# Lecture Notes: Reading a Minibinder Interface One Mutation at a Time

The target is a putative ATP-dependent zinc protease domain-containing protein from Halodesulfovibrio, and the sequence shown may be one domain of it. The binder is a minibinder of 67 residues, built from short helices and a longer final one, helix 4.

Target sequence: MSEKETLGWKEWASLPDFSISCILAKIDTGARTSSLHTIDEEIFIKDNVEWIRFTIALDSRENRTVSAEAPLMARRSVTNSSGQTEERFVIEALISIGDWRSLAEITLTRRRGMKCRMLVGRTAISGTAIVDPEHTFLHQAPLCG

Starting design: GIEDLSEEELIALVRSGRRFSPEEYREIMRQYLASNPERARSLSPEDLAFFQRVRANHLRYRQAQRQ

Modelled complex:
């Protein structure tokens, strides 16, 4: 029997891989994969594996940031109709909201002016959580700050 | 199998650089997280290093499969 957690459509999440105890996340069933706003991305080689070094932006003004490194799980090239390509980098990390946790692929986004910090997509929640569109912050009172 | 290893044996296996199939990767991560509930909330530097090694070992498996 599947016992799925109920998440509000907005929750405080933790990213233990990066020692982030509090990041504002939107639970977005319109997105297949989760995403995280990052800056200063750099690919490097460690032990014959590609890694990515990046900075995680915790707020929309990018005044609070965390430096991180992770193995580069995937690259995606997206070509628009004008022939311009954009690379998107994918990592894997643990996402925790209250007692719910998910080991998920997270796409790093580099758009200037991005308002959301983190989106939690369908691949992260499928099979383990559902979203209550009426509520926010159903889990863990904010210990943020 | 992987499910039969103690945490100490699992850590040693991961440090050896052994490549992990997708199924092994998921099982290793599941077992390591399950053995200590605090890992879901906070990872020590040692825990983070462990996760990153497991991920890297899995990526080397994927690279080998493309040959």
């Amino acid at each position: 029997m599947s016992e799925k957690e109920t998440l509000g459509w907005k929750e405080w999440a933790s990213l233990p891989d990066f020692s982030i105890s509090c990041i504002l996340a939107k639970i977005d069933t319109g997105a297949r994969t989760s995403s995280l706003h990052t800056i200063d991305e750099e690919i490097f080689i460690k032990d014959n594996v590609e890694w990515i070094r990046f900075t995680i932006a915790l707020d929309s003004r990018e005044n609070r940031t965390v430096s991180a490194e992770a193995p580069l799980m995937a690259r995606r090239s997206v070509t628009n109709s004008s022939g311009q390509t954009e690379e998107r980098f994918v990592i894997e990390a643990l996402i925790s909201i209250g007692d719910w946790r998910s080991l998920a692929e997270i796409t790093l986004t580099r758009r200037r002016g991005m308002k959301c910090r983190m989106l939690v997509g369908r691949t992260a929640i499928s099979g383990t959580a559902i979203v209550d569109p009426e509520h926010t912050f159903l889990h863990q009172a904010p210990l943020c700050g | 199998g992987i499910e039969d290893l103690s945490e100490e044996e699992l850590i040693a296996l991961v440090r050896s650089g052994r490549r992990f199939s997708p199924e092994e990767y998921r099982e290793i991560m599941r077992q390591y997280l399950a053995s200590n509930p605090e890992r879901a909330r906070s990872l020590s530097p040692e825990d983070l290093a462990f996760f990153q090694r497991v991920r890297a070992n899995h990526l080397r498996y994927r690279q080998a499969q493309r040959q």

The starting design had no settled position on the target: the modelled complex was too uncertain to say which residues touched which. Every structure and outcome below was computed, and no measured affinity supports any of them.

Each mutant was built on the best design so far, called the baseline. A mutation was carried forward only when its mutant was predicted to beat that baseline. Before reading each outcome, try to guess it from the chemistry.

## The loop before helix 4, and position 51

The first mutant carried L43H, in the loop that leads into helix 4. It exchanged a greasy leucine for a polar, aromatic histidine. What L43 touched could not be read, because the starting pose was unsettled.

If the binder undergoes L43H, its complex with the target is predicted to form less readily. The pose remained unsettled, so no contact explains the result. The loss of a purely hydrophobic side chain may have contributed. L43 stayed.

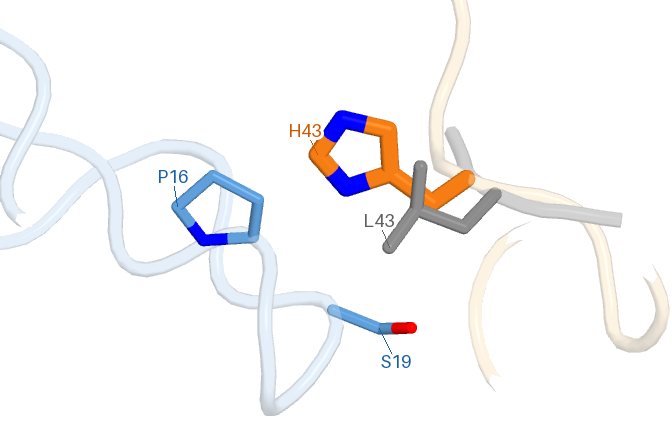
Close-up of L43H, old side chain gray, new one orange and target residues P16 and S19 blue, with the old binder laid onto the new pose. Each close-up shows one of several predicted models, with close polar atoms joined by dashes; the text counts only contacts that most of the models share.

The next mutant carried F51D, on helix 4. A large aromatic ring gave way to a small, negatively charged side chain, again with no readable contacts beforehand.

What F51D produces, where the target is concerned, is weaker predicted binding. D51 had no dependable contacts either. The target residue nearest to it in the model was D17, also an acid, so like charges may have been unfavorable. F51 was retained.

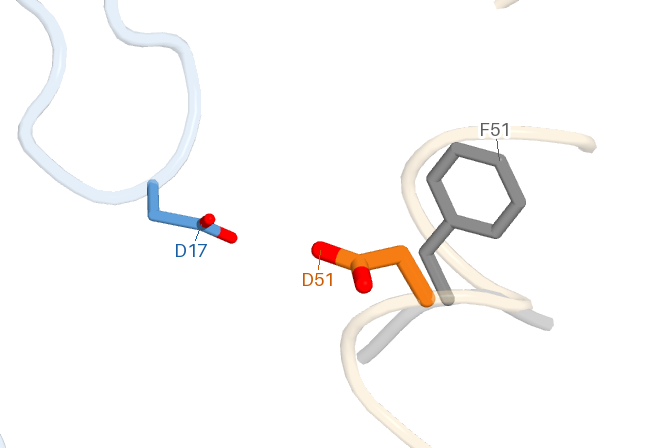
Close-up of F51D near target residue D17, with the old binder laid onto the new pose.

## Along helix 4: positions 52, 48 and 59

Q52N came next, one position along helix 4. Glutamine and asparagine both end in an amide, but asparagine is shorter by one carbon. The contacts of Q52 were still unknown.

Predicted binding strength for the Q52N variant seems much higher than for the baseline. The model now gave a settled pose, in which N52 lay against W51 and P71 of the target. A plausible reading is that the shorter side chain fits better beside these two bulky residues, though without an earlier pose there is nothing to compare. Q52N entered the baseline.

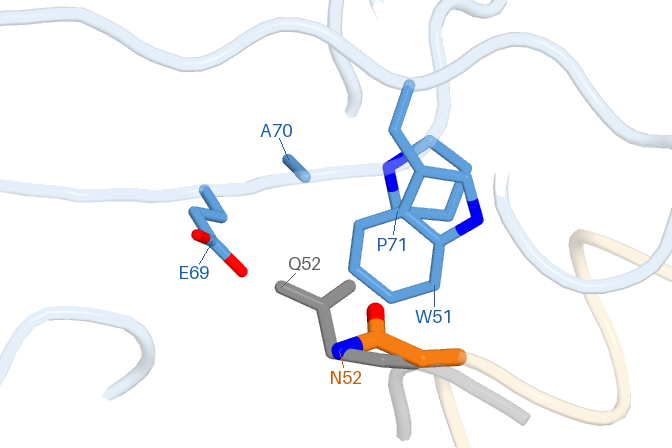
Close-up of Q52N with target residues W51, E69, A70 and P71.

With a pose in hand, old contacts could be read. L48, on helix 4, rested against D17 of the target. The mutation L48Y put a larger aromatic side chain with a hydroxyl group in its place.

If the binder undergoes L48Y, its complex with the target is predicted to form much less readily. The settled pose disappeared, so no contacts of Y48 can be described. The extra bulk was perhaps hard to accommodate. The baseline kept L48.

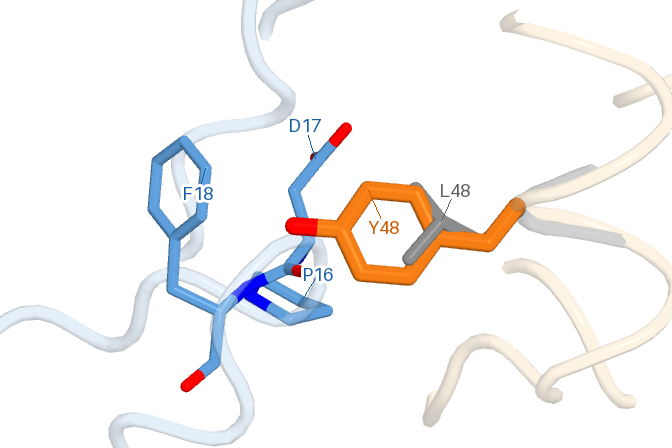
Close-up of L48Y near target residues P16, D17 and F18, with the variant laid onto the earlier design's pose.

L59 lies further along helix 4, where it packed against V49 and M73 of the target, both hydrophobic. The mutation L59D set a negative charge there.

What L59D produces, where the target is concerned, is much weaker predicted binding. The model again lost its settled pose. The likely reason is that a charged side chain is poorly suited to greasy neighbors. L59 remained.

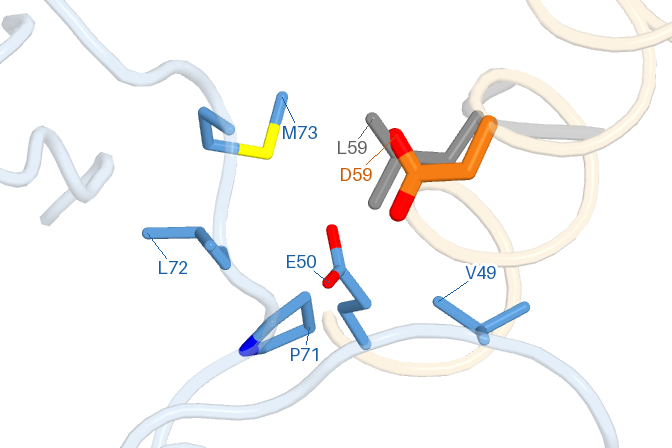
Close-up of L59D near target residues V49, E50, P71, L72 and M73, with the variant laid onto the earlier design's pose.

## Back to the loop, and on to position 55

Position 43 returned with a different replacement, L43M. In the baseline pose, L43 packed against P16 and D17 of the target. Methionine is also hydrophobic, but longer and more flexible.

Predicted binding strength for the L43M variant seems higher than for the baseline. M43 touched the same two residues, P16 and D17, so the list of contacts does not account for the gain. Methionine's flexibility may have let it settle more closely against them. L43M joined Q52N in the baseline.

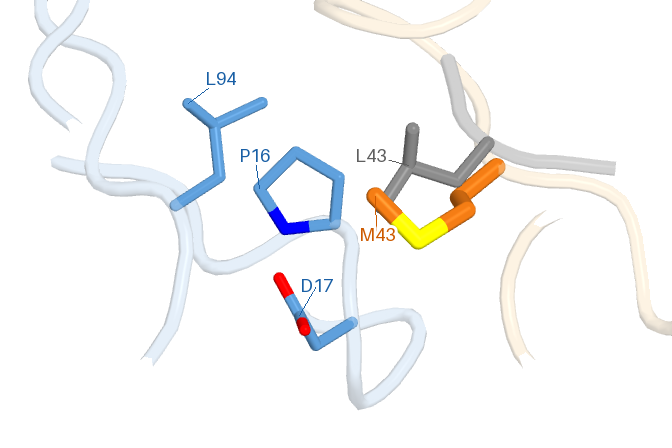
Close-up of L43M with target residues P16, D17 and L94.

R55, on helix 4, was among the busiest residues in the baseline. It formed salt bridges with D17 and E92 of the target, lay against P71 and M73, and its side chain hydrogen-bonded to the backbone of E92. R55F replaced it with an uncharged aromatic residue.

If the binder undergoes R55F, its complex with the target is predicted to form much less readily. No settled pose survived. Phenylalanine can pack, but it cannot pair with two acids, which probably explains the drop. R55 stayed.

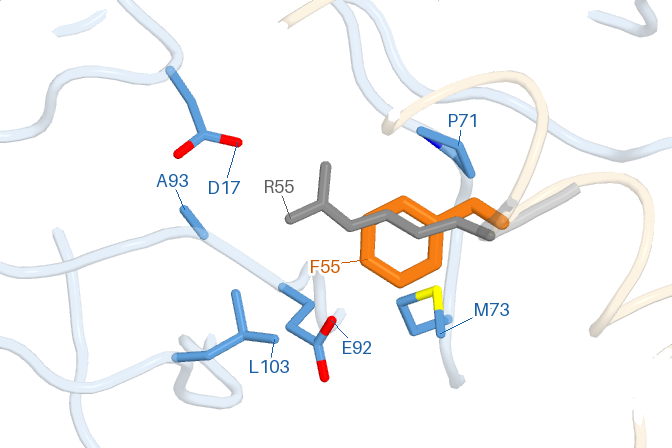
Close-up of R55F near target residues D17, P71, M73, E92, A93 and L103, with the variant laid onto the earlier design's pose.

The same arginine was then exchanged for the other long, positively charged residue, in the mutation R55K. The old contacts were those just described.

What R55K produces, where the target is concerned, is essentially unaltered predicted binding. K55 kept the salt bridge with D17 and the hydrogen bond to the backbone of E92. It packed against P71, M73 and E92, although its salt bridge with E92 was gone. Retaining the positive charge was probably what mattered. With no clear gain, R55 stayed in the baseline.

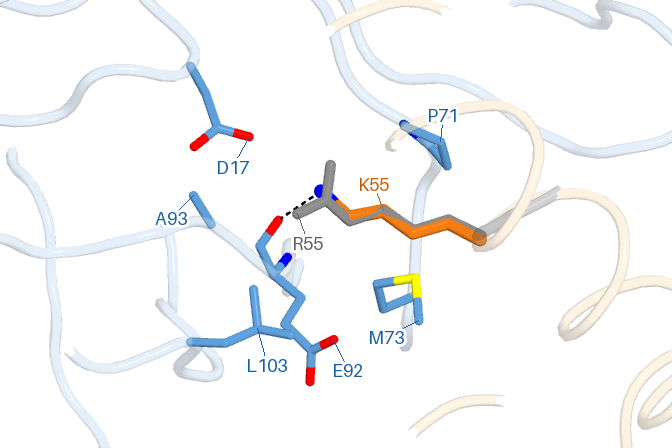
Close-up of R55K with target residues D17, P71, M73, E92, A93 and L103.

## Helix 2, then helix 4 again

On helix 2, L33 of the binder packed against L94 of the target. L33G removed the side chain entirely.

Predicted binding strength for the L33G variant seems lower than for the baseline. G33 had no lasting contact with the target, and the hydrogen bond from the backbone of binder residue A40 to S96 was also lost. The missing hydrophobic contact is the simplest explanation. L33 was kept.

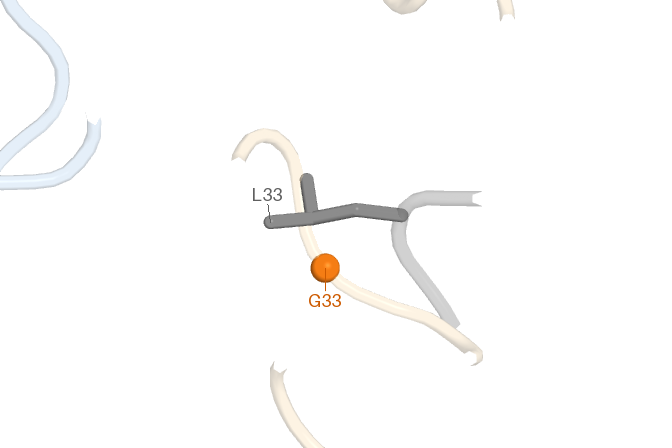
Close-up of L33G, with the old binder laid onto the new pose; no target residue is close enough to be drawn.

R55Q revisited the arginine that bridged D17 and E92. Glutamine is polar and can form hydrogen bonds, but it is neutral.

If the binder undergoes R55Q, its complex with the target is predicted to form much less readily. The pose became unsettled. Together with the phenylalanine and lysine mutants, this suggests that polarity alone is not enough here and that positive charge is needed. R55 stayed again.

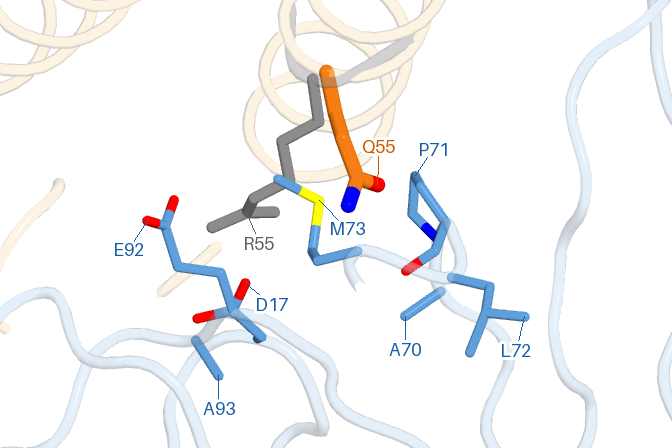
Close-up of R55Q near target residues D17, A70, P71, L72, M73, E92 and A93, with the variant laid onto the earlier design's pose.

L59I returned to the leucine that packed against V49 and M73. Isoleucine has the same number of carbons, arranged in a different shape.

What L59I produces, where the target is concerned, is more or less unaltered predicted binding. I59 packed against V49 and M73 and also reached P71. One hydrophobic residue had replaced another of similar size, which probably explains the small effect. The baseline still carried L59.

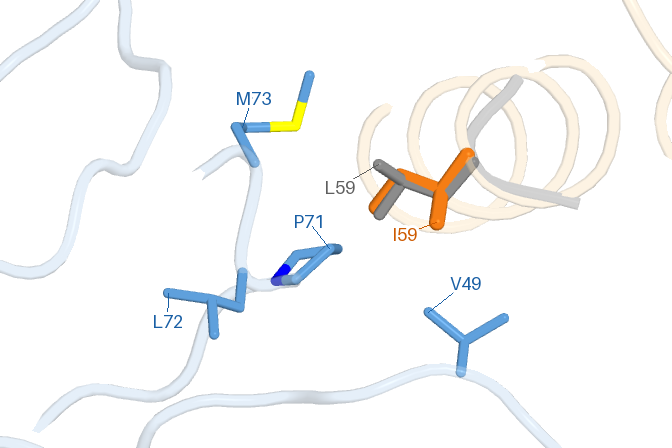
Close-up of L59I with target residues V49, P71, L72 and M73.

## Helix 3 and its neighbors

A40, on helix 3, made a hydrogen bond from its backbone to S96 of the target and lay against R101. A40Q gave it a longer, polar side chain.

Predicted binding strength for the A40Q variant seems lower than for the baseline. Yet Q40 kept the backbone bond to S96 and the packing against R101, while adding contact with L94 and a hydrogen bond to R101. The contacts therefore do not explain the decline, and they show that a longer list need not mean a better prediction. A40 stayed.

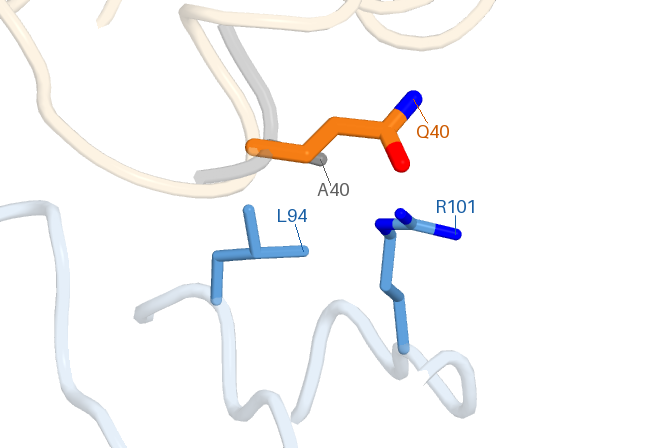
Close-up of A40Q with target residues L94 and R101.

The next mutant combined three mutations, L33F/R41Y/L48P. L33 packed against L94, R41 on helix 3 made only slight contact with P16, and L48 rested against D17.

If the binder undergoes L33F/R41Y/L48P, its complex with the target is predicted to form much less readily. F33 packed against both L94 and L103, and the side chain of Y41 hydrogen-bonded to the backbone of G98. P48 had no lasting contact. L59 gained contact with P71, but A40 lost its bond to S96, M43 its packing on D17, and R60 its side-chain hydrogen bond to the backbone of D47. Proline commonly disturbs helices, so L48P is a reasonable suspect, but the three effects cannot be separated. None was carried forward.

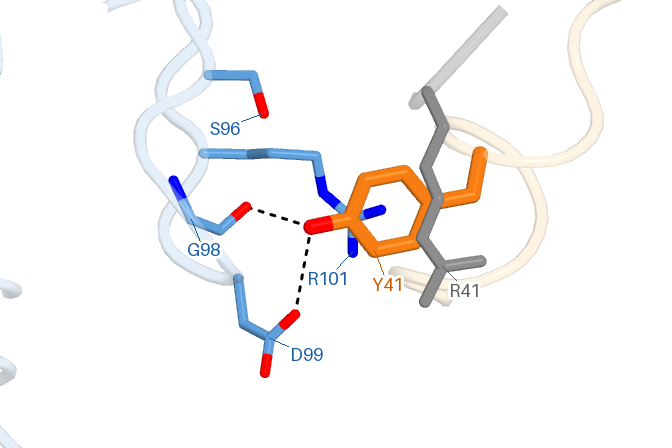
Close-up of R41Y, from the L33F/R41Y/L48P mutant, with target residues S96, G98, D99 and R101.

## Position 59 at smaller sizes

L59A kept position 59 nonpolar but cut the side chain down to a single methyl group. The leucine had packed against V49 and M73.

What L59A produces, where the target is concerned, is weaker predicted binding. A59 only grazed V49 and L72. Elsewhere, Y25 packed against L103, H58 against M73, and R62 formed a salt bridge with E105, while R55 lost its salt bridge with E92, and the hydrogen bonds from A40 to S96 and from R60 to D47 vanished. Alanine was probably too small to fill the space. L59 remained.

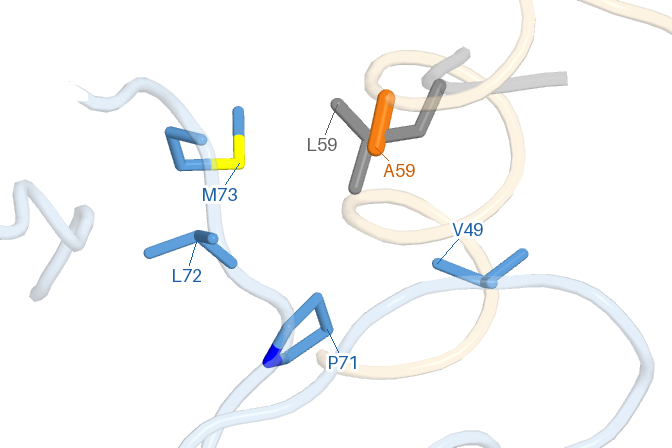
Close-up of L59A with target residues V49, P71, L72 and M73.

L59V tested a size between alanine and leucine at the same spot, facing the same V49 and M73.

Predicted binding strength for the L59V variant seems about level with the baseline. V59 packed against both V49 and M73, as leucine had. Valine apparently retained enough hydrophobic surface. L59 was left in place.

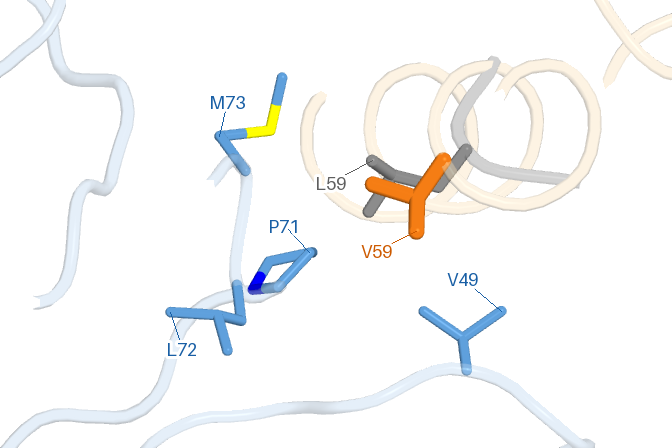
Close-up of L59V with target residues V49, P71, L72 and M73.

## Helices 3 and 4 together, then helix 2

Another triple mutant carried R41D/L48Q/F51M. R41 made slight contact with P16, L48 packed against D17, and F51 had no lasting contact with the target.

If the binder undergoes R41D/L48Q/F51M, its complex with the target is predicted to form more readily. D41 formed a salt bridge with R101. The side chain of Q48 hydrogen-bonded to S19 and to the backbone of P16 and D17, while still packing against D17. M51 made only faint contact with D17 and L103. L59 also gained contact with P71, though A40 lost its bond to S96 and R60 its bond to D47. The new polar and charged contacts may explain the gain, but no single mutation can be credited. All three entered the baseline.

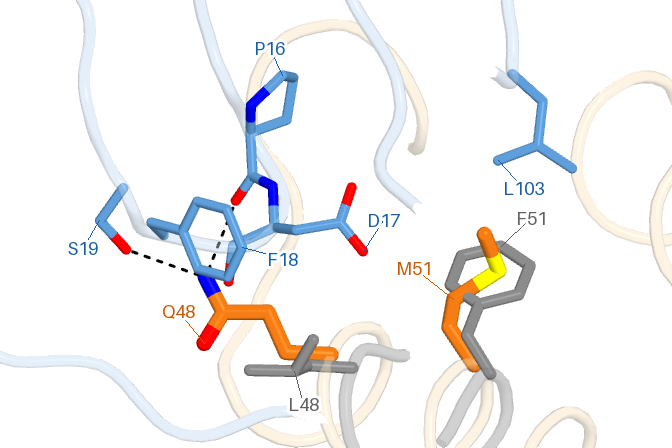
Close-up of L48Q and F51M, from the R41D/L48Q/F51M mutant, with target residues P16, D17, F18, S19 and L103.

L33D returned to helix 2, where L33 still packed against L94. It replaced the leucine with a negatively charged residue.

What L33D produces, where the target is concerned, is much weaker predicted binding. The settled pose was lost. A charge facing a hydrophobic leucine is the probable cause. L33 stayed.

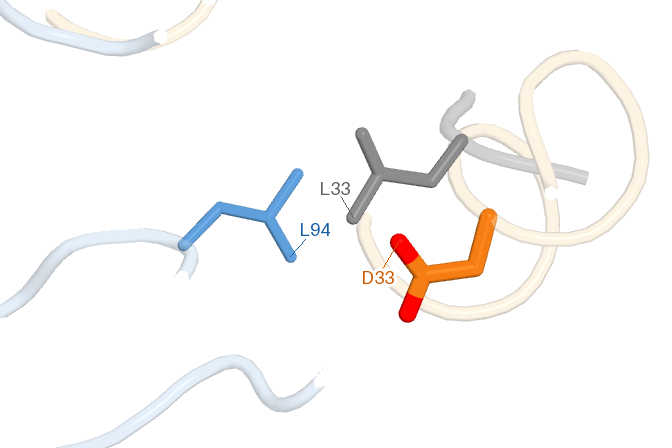
Close-up of L33D near target residue L94, with the variant laid onto the earlier design's pose.

S21P changed a residue in the loop before helix 2. S21 had no lasting contact with the target.

Predicted binding strength for the S21P variant seems roughly level with the baseline. P21 made no lasting contact either, although the backbone bond from A40 to S96 reappeared. A position away from the interface would be expected to matter little. S21 was kept.

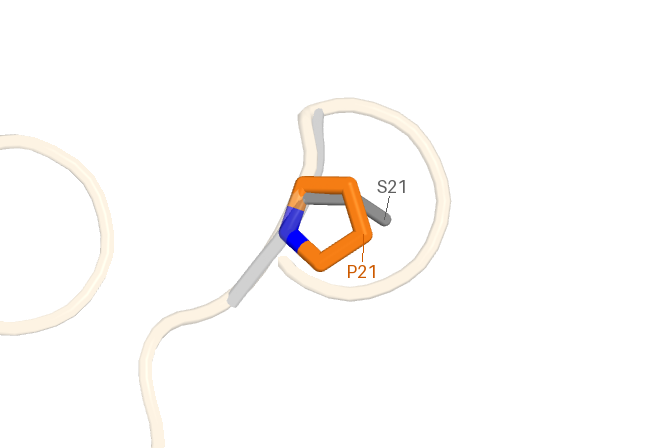
Close-up of S21P; no target residue is close enough to be drawn.

## The whole interface

The best design overall was the R41D/L48Q/F51M mutant, which also carried Q52N and L43M. It was predicted to bind far better than the starting design, with a settled pose.

Final design: GIEDLSEEELIALVRSGRRFSPEEYREIMRQYLASNPERADSMSPEDQAFMNRVRANHLRYRQAQRQ

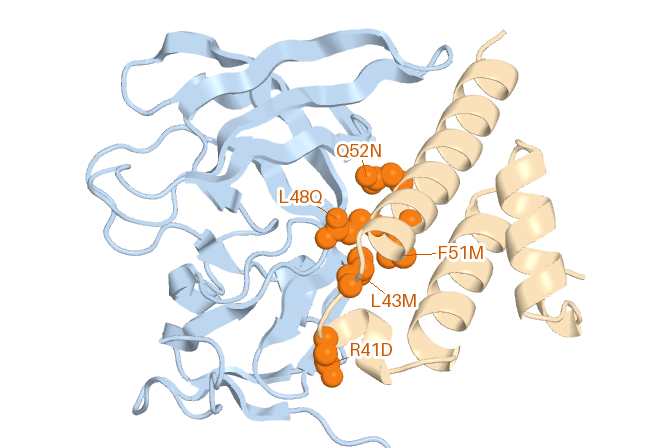
The whole final complex, target pale blue and binder pale orange, with the side chains that differ from the start shown as orange spheres.

## What this target wants from a binder

The predictions favor a long, positively charged side chain at position 55, near D17 and E92 of the target. Arginine and lysine were about equal there, while glutamine and phenylalanine were much worse.

Position 59 calls for a medium-sized hydrophobic residue against V49 and M73. Leucine, isoleucine and valine were about equal, alanine was too small, and aspartate was much worse. Position 33 likewise favors leucine, facing L94. Glycine and aspartate both lowered the prediction, whereas phenylalanine appeared only in a combination.

Asparagine was favored over glutamine at position 52, beside W51 and P71, and methionine over leucine at position 43, beside P16 and D17. At position 40, alanine was preferred to glutamine, for reasons the contacts do not reveal.

Other lessons are less certain. Aspartate at 41, close to R101, and glutamine at 48, close to P16, D17 and S19, make chemical sense, but they were tested only together, along with methionine at 51. Tyrosine at 48 is best avoided, as is aspartate at 51, though the latter was judged before any pose had settled. Above all, the predictions warn against placing an acid on the hydrophobic patches or removing the positive charge beside the target's acids.